# Side-chain edits in a minibinder against an HI0074 family subunit

The target was the substrate-binding subunit of an HI0074 family nucleotidyltransferase from Pseudomonadota. Its site was mostly helical, with contributions from two loops, and included both nonpolar and charged residues.

Target sequence: MDAFSDRTKLELRKFADAFVALQQADEDDRGDRKSRDSLLLNYVFSFEMAWQSMRLVLADRGDTETPRLAFATLATAFKVGMIRDPALWKDMREARNDVVHAYDERKAIALAAFVRAKAIPELKRLLVALQAEGTGGG

Starting minibinder, 66 residues: SSEFFSDLSDGEKKALLSTLAMLYVELLREDGADEAFRRHNRSYLSPEQAAYFDASVAYHEKNLPD

Here is the predicted structure of the unmutated complex.
Amino acid sequence: MDAFSDRTKLELRKFADAFVALQQADEDDRGDRKSRDSLLLNYVFSFEMAWQSMRLVLADRGDTETPRLAFATLATAFKVGMIRDPALWKDMREARNDVVHAYDERKAIALAAFVRAKAIPELKRLLVALQAEGTGGG
Amino acid sequence: SSEFFSDLSDGEKKALLSTLAMLYVELLREDGADEAFRRHNRSYLSPEQAAYFDASVAYHEKNLPD
């Protein structure tokens, strides 16, 4: 937090709040349609807050070149070591996009399984890493 | 500024927002789920996106089977 602009601090707060809601949806999951709907809805916002937080942290570090797009932000984040599994993040972006098909129960079940098994652990890792950077300058 | 879904085309944004609205309406039919979503998710949208989301909620509330 100490090393970040006010805008980045705000965005990181939003990411943390979205991730808490996603974690709660995961913990409350009963394997039914409404639990999946809650998980997927909270996942979309958590993913979006994650890449926006990365974008703003990169900007605070002096990045002026990365377009304000998830693809570009993920590429820069990997180049500088902010994320370490670019294939997973590509899959996470695709999963966010695929939520438009959540009306299809089989697709929704597969998306939810990916979110629980793969996306949530990586979102937590990123959130912890960004929070640590925000307090590490002291 | 909020640049939610900035990597998506206008059509893709609308499709995603409409689907999120549908999921939200499904959750409204279950006690207690609504308030957590309102606090964390909808308030982060831009005013234009929030207006579209709200219109989509009204549509799905009317058109989804009870």

All structures and binding effects were computed rather than measured, and may be mistaken. Each variant was made from, and compared with, the best design so far, called the reference.

## 1. D7→S

With D7→S, the variant scored far below the starting design. Binder loop residue D7 had formed salt bridges with target R93 and R96 and rested against L69 and A70. The variant could not be placed reliably on the target, but a short, uncharged serine presumably could not replace that charge pairing.

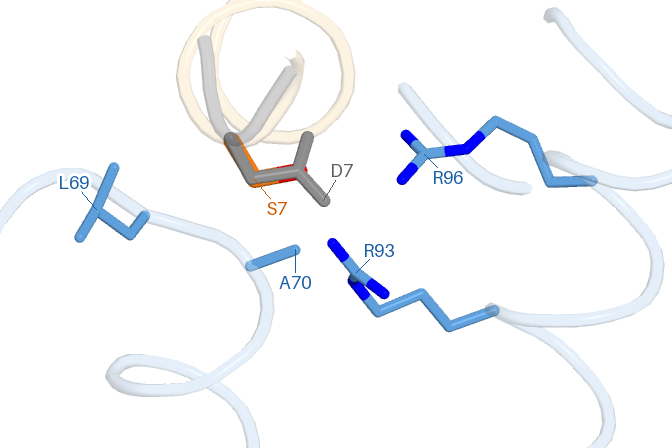
D7→S overlaid on the reference pose near target L69, A70, R93 and R96, with the old side chain gray, the new one orange and target residues blue. The close-ups each come from a single predicted structure, whose polar contacts are dashed; the description keeps to bonds found in a majority of the models.

## 2. L16→Y

L16→Y was predicted to be deleterious. In the binder's first helix, leucine had lain against target V99 and V100. The variant's binding geometry was uncertain, although a larger, more polar ring may have fitted these valines poorly.

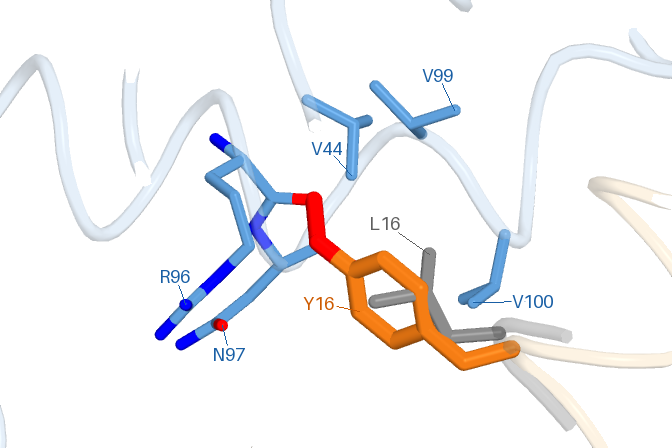
L16→Y beside target V44, R96, N97, V99 and V100.

## 3. D31→G

The D31→G variant scored above the reference and replaced it. Neither residue at this binder loop position touched the target consistently, so contacts did not explain the gain. Glycine may have eased the turn between the helices.

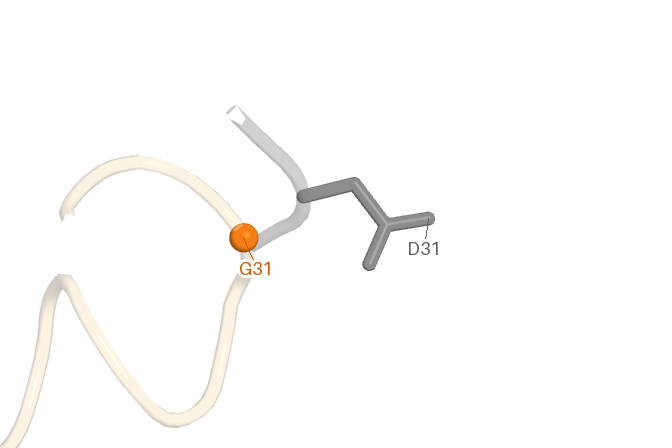
D31→G, with no target residue near enough to be drawn.

## 4. E26→R

E26→R was predicted to be beneficial and was carried forward. In the first helix, glutamate had paired with target R33 while lying near the similarly charged D37. Arginine reversed this arrangement, bridging to D37 and lying against R33 despite their shared charge. A hydrogen bond from binder S6 to the backbone of target R68 also appeared. Pairing with D37, together with the added packing, may have outweighed the new repulsion.

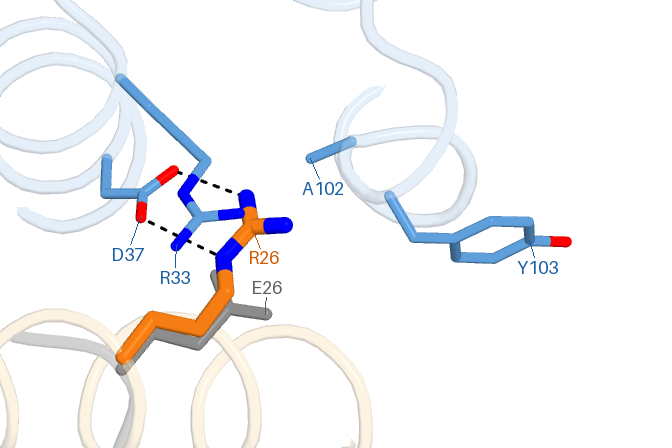
E26→R with target R33, D37, A102 and Y103.

## 5. F5→L

The F5→L variant was expected to be a stronger binder and became the reference. Leucine preserved this loop position's backbone hydrogen bond to target E48 and its packing against E48 and R96, but no longer reached V44. Binder D7 gained contact with target F71, while binder E3, F4 and L16 lost interactions with target Q52, M49 and V44, respectively. The smaller side chain perhaps let the loop settle better, though the contacts gave no clear explanation.

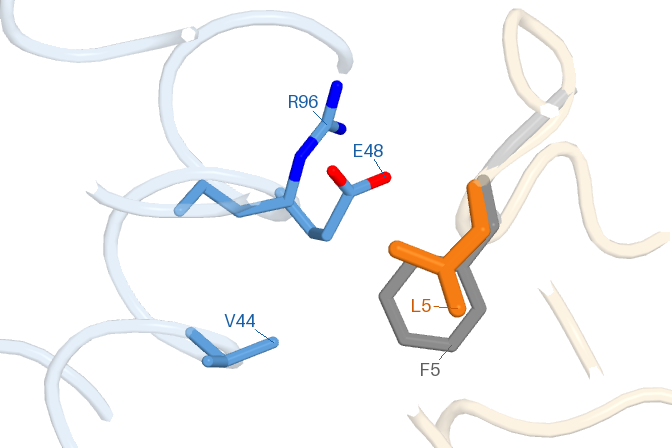
F5→L near target V44, E48 and R96.

## 6. M22→Y + L23→Y + R26→K

Together, M22→Y + L23→Y + R26→K scored far below the reference. Along the first helix, position 22 lost target Y103, and position 23 lost A102 while retaining D37 and L41. Lysine kept the salt bridge to target D37 but not the packing against R33. Binder T19 also lost its hydrogen bond to the backbone of target V100, and binder D7 left target F71. Two bulky rings may have unseated the helix, but no edit was tested alone.

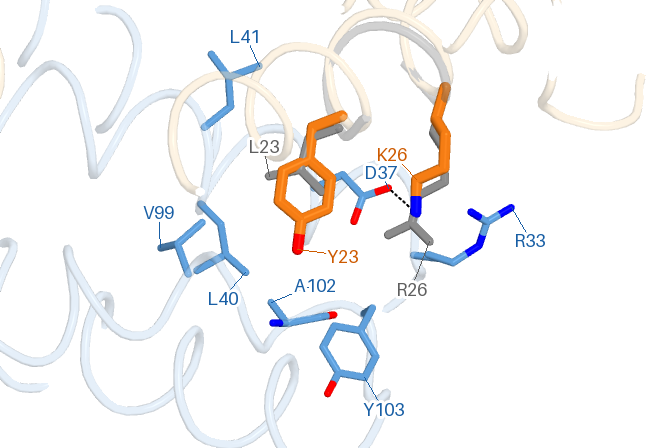
L23→Y and R26→K among target R33, D37, L40, L41, V99, A102 and Y103.

## 7. T19→L + F37→S + H40→R

The combination T19→L + F37→S + H40→R was predicted to be beneficial, and all three edits were kept. In the first helix, leucine gave up threonine's hydrogen bond to the backbone of target V100 but spread across V99, V100 and Y103. In the second, serine lost phenylalanine's contacts with target L41 and N42, while arginine lay against target D17, which histidine had only grazed. Binder E3 gained packing against target Q52 and R55 and a salt bridge to the latter. A positive charge near D17 may have helped, although this variant could not separate the contributions.

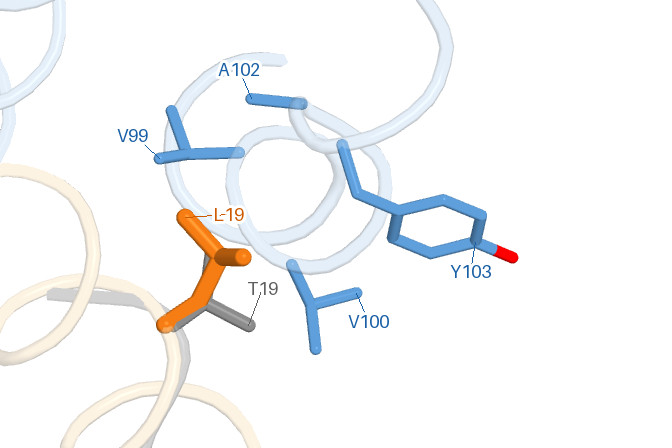
T19→L beside target V99, V100, A102 and Y103.

## 8. F4→Y

F4→Y was expected to give a weaker binder. The loop phenylalanine had rested on target F45 and E48, whereas tyrosine met M49 and Q52. Neighbouring binder E3 gained a backbone hydrogen bond to target Q52 but lost packing against W51 and Q52, and binder L23 lost target L40. Accommodating the hydroxyl may have shifted the loop.

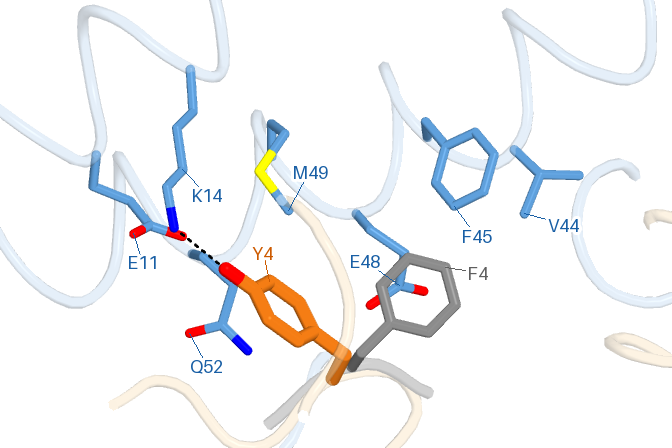
F4→Y among target E11, K14, V44, F45, E48, M49 and Q52.

## 9. G32→A

G32→A was predicted to be neutral and was not retained. Alanine made fuller contact with target K34 than the loop glycine had, but binder E30 lost its backbone hydrogen bond to that lysine. The two changes may have cancelled.

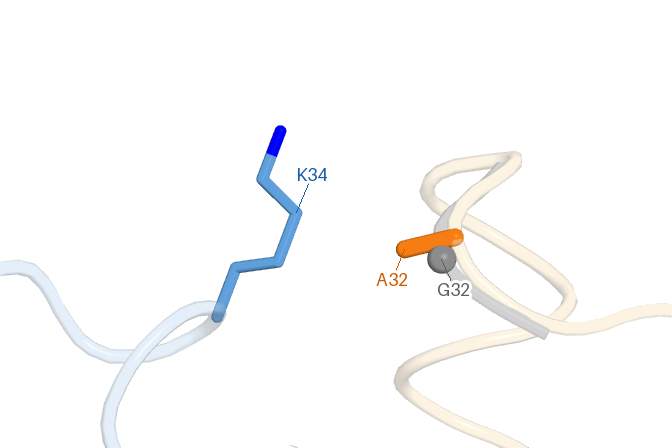
G32→A next to target K34.

## 10. L19→T

The reversion L19→T scored about level with the reference, so leucine stayed. Threonine touched target V100 without reaching V99 or Y103, while binder L23 regained target A102. Leucine's wider coverage thus appeared dispensable, suggesting that variant 7 owed more to one or both second-helix edits.

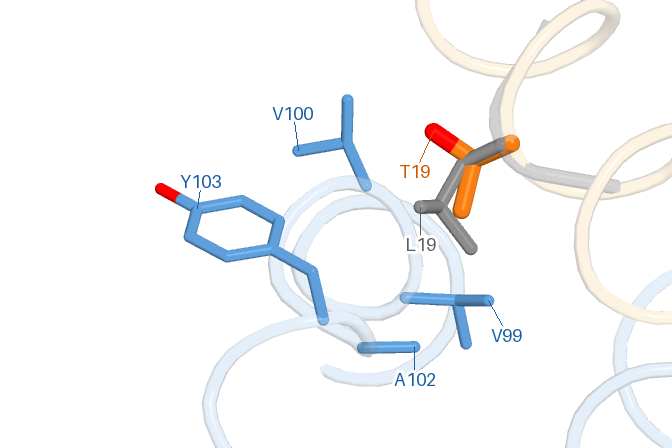
L19→T with target V99, V100, A102 and Y103.

## 11. E30→Q

E30→Q left predicted binding about unchanged and was not adopted. At the end of the first helix, glutamine lost the salt bridge to target R33 but preserved the packing and backbone hydrogen bond with K34. That bridge apparently added little, as is common for charge pairs exposed to water.

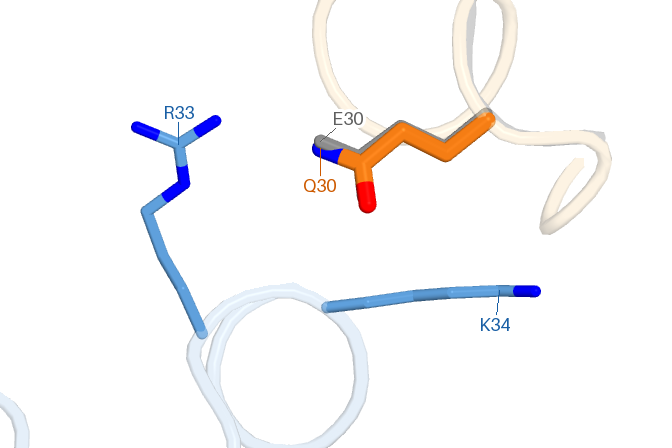
E30→Q beside target R33 and K34.

## 12. S6→D

S6→D was predicted to be deleterious. The loop serine had hydrogen-bonded to the backbone of target R68, whereas aspartate lay against W51. Binder E3 lost packing against target W51, Q52 and R55, and binder D7 came near the similarly charged target E48. Replacing a small hydrogen-bond donor with another acid probably disturbed the loop's fit.

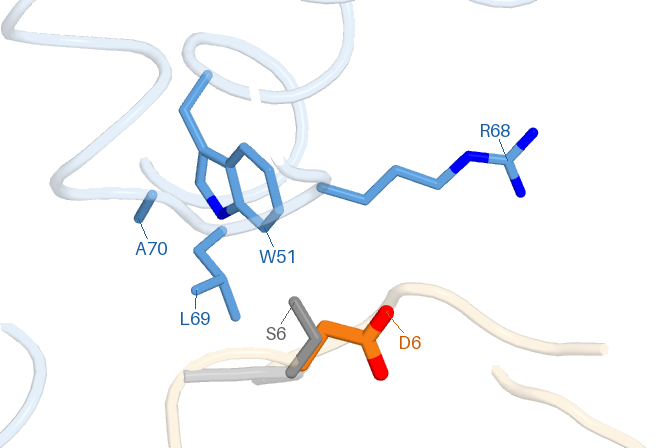
S6→D near target W51, R68, L69 and A70.

## 13. E3→D

With E3→D, the variant scored on a par with the reference, which was retained. The shorter acid lost packing against target R55 but still touched W51, Q52 and R68 and kept its salt bridges to R55 and R68. Charge may have mattered more than reach at this loop position.

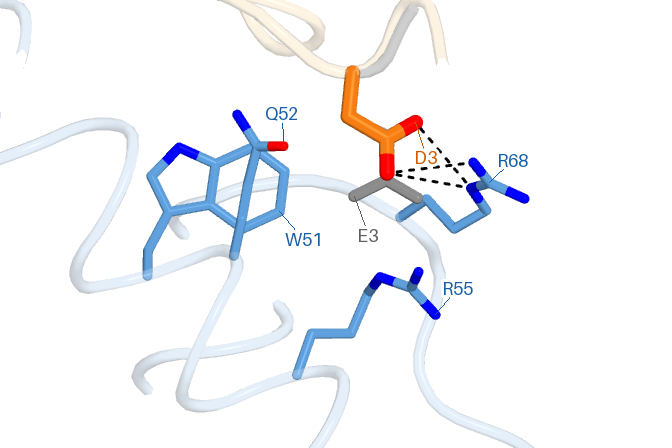
E3→D with target W51, Q52, R55 and R68.

## 14. L45→G

The L45→G variant was expected to be a weaker binder. Leucine, in the loop after the second helix, had only brushed target F45, and glycine made no lasting contact. Binder Y44 lost its hydrogen bond to the backbone of target K14, and binder L5 lost target R96. The leucine may therefore have served mainly to support the binder's own structure.

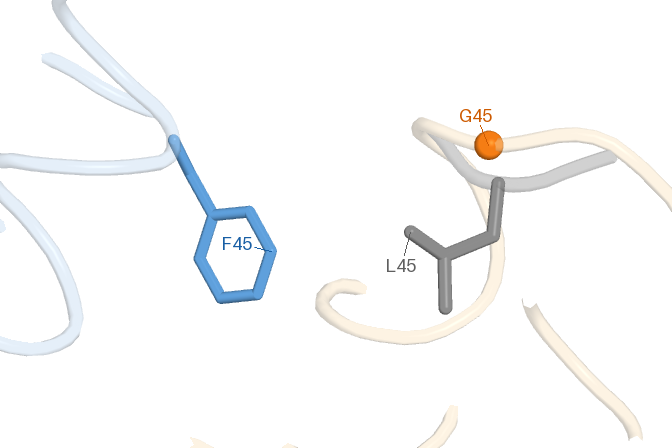
L45→G next to target F45.

## 15. F4→L

F4→L scored below the reference. Leucine kept the contacts with target F45 and E48 and added M49, so its own contacts did not explain the decline. As with tyrosine, however, binder E3 lost packing against target W51 and Q52, and here also R55. Phenylalanine's particular shape may have helped position the loop.

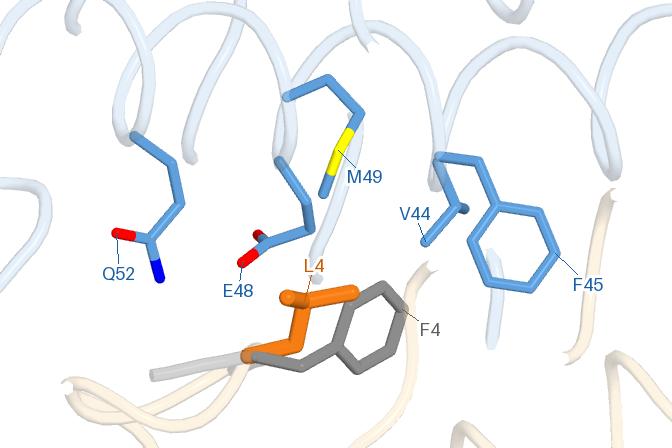
F4→L among target V44, F45, E48, M49 and Q52.

## 16. S6→T + D7→E + L16→R

S6→T + D7→E + L16→R was predicted to be strongly deleterious. Threonine lost the hydrogen bond to the backbone of target R68. Glutamate kept the bridges to target R93 and R96 and added hydrogen bonds to the backbone of A70 and F71. Arginine stayed on target V100 but exchanged V99 for packing and hydrogen bonding with N97. Binder E3 again lost packing against target W51, Q52 and R55. A displaced loop or a charge beside the valines could have outweighed the new bonds, but the edits were not separated.

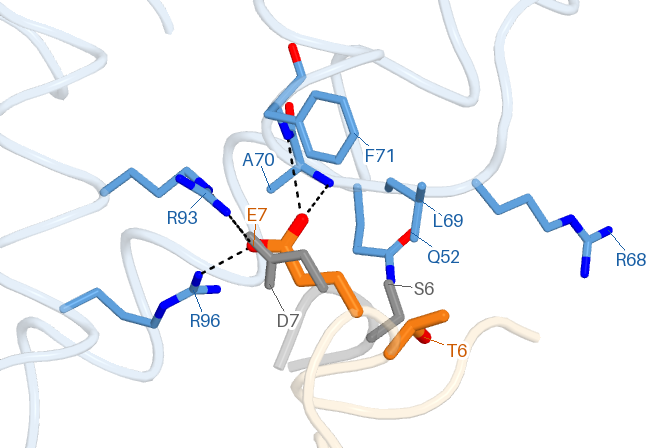
D7→E and S6→T with target Q52, R68, L69, A70, F71, R93 and R96.

## The resulting design and the target's preferences

Variant 7 was the best overall, carrying F5→L + T19→L + E26→R + D31→G + F37→S + H40→R. It scored far above the start, and its interface was predicted with confidence.

Final sequence: SSEFLSDLSDGEKKALLSLLAMLYVRLLREGGADEASRRRNRSYLSPEQAAYFDASVAYHEKNLPD

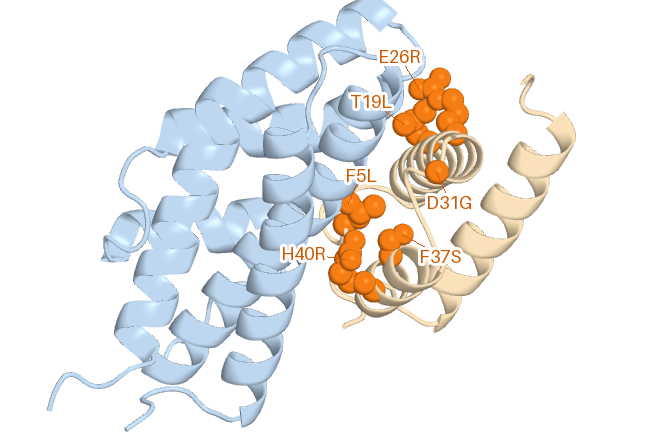
The final complex, with the target pale blue, the binder pale orange and side chains that differ from the start as orange spheres.

In the binder's N-terminal loop, the predictions favored acids facing target arginines: either glutamate or aspartate at position 3 for R55 and R68, and aspartate at 7 for R93 and R96. Between them, they favored phenylalanine at 4 against target F45, leucine at 5, and serine at 6 for bonding to the target backbone.

Along the first helix, the preferred design placed nonpolar, nonaromatic side chains at 16, 20, 22 and 23 against the target surface around L41, F45, V99, V100 and Y103, with arginine at 26 facing target D37. Positions 19, 30 and 32 tolerated the alternatives tried. Glycine at 31 and leucine at 45 were favored despite little direct contact, while serine at 37 and arginine at 40 were supported only in combination.

The predictions argued against removing the charge at binder position 7, replacing F4 with tyrosine or leucine, adding an acid at 6, placing tyrosine at 16 or stripping the side chain from 45. Tyrosines at 22 and 23 and arginine at 16 were also suspect, though tested only alongside other edits.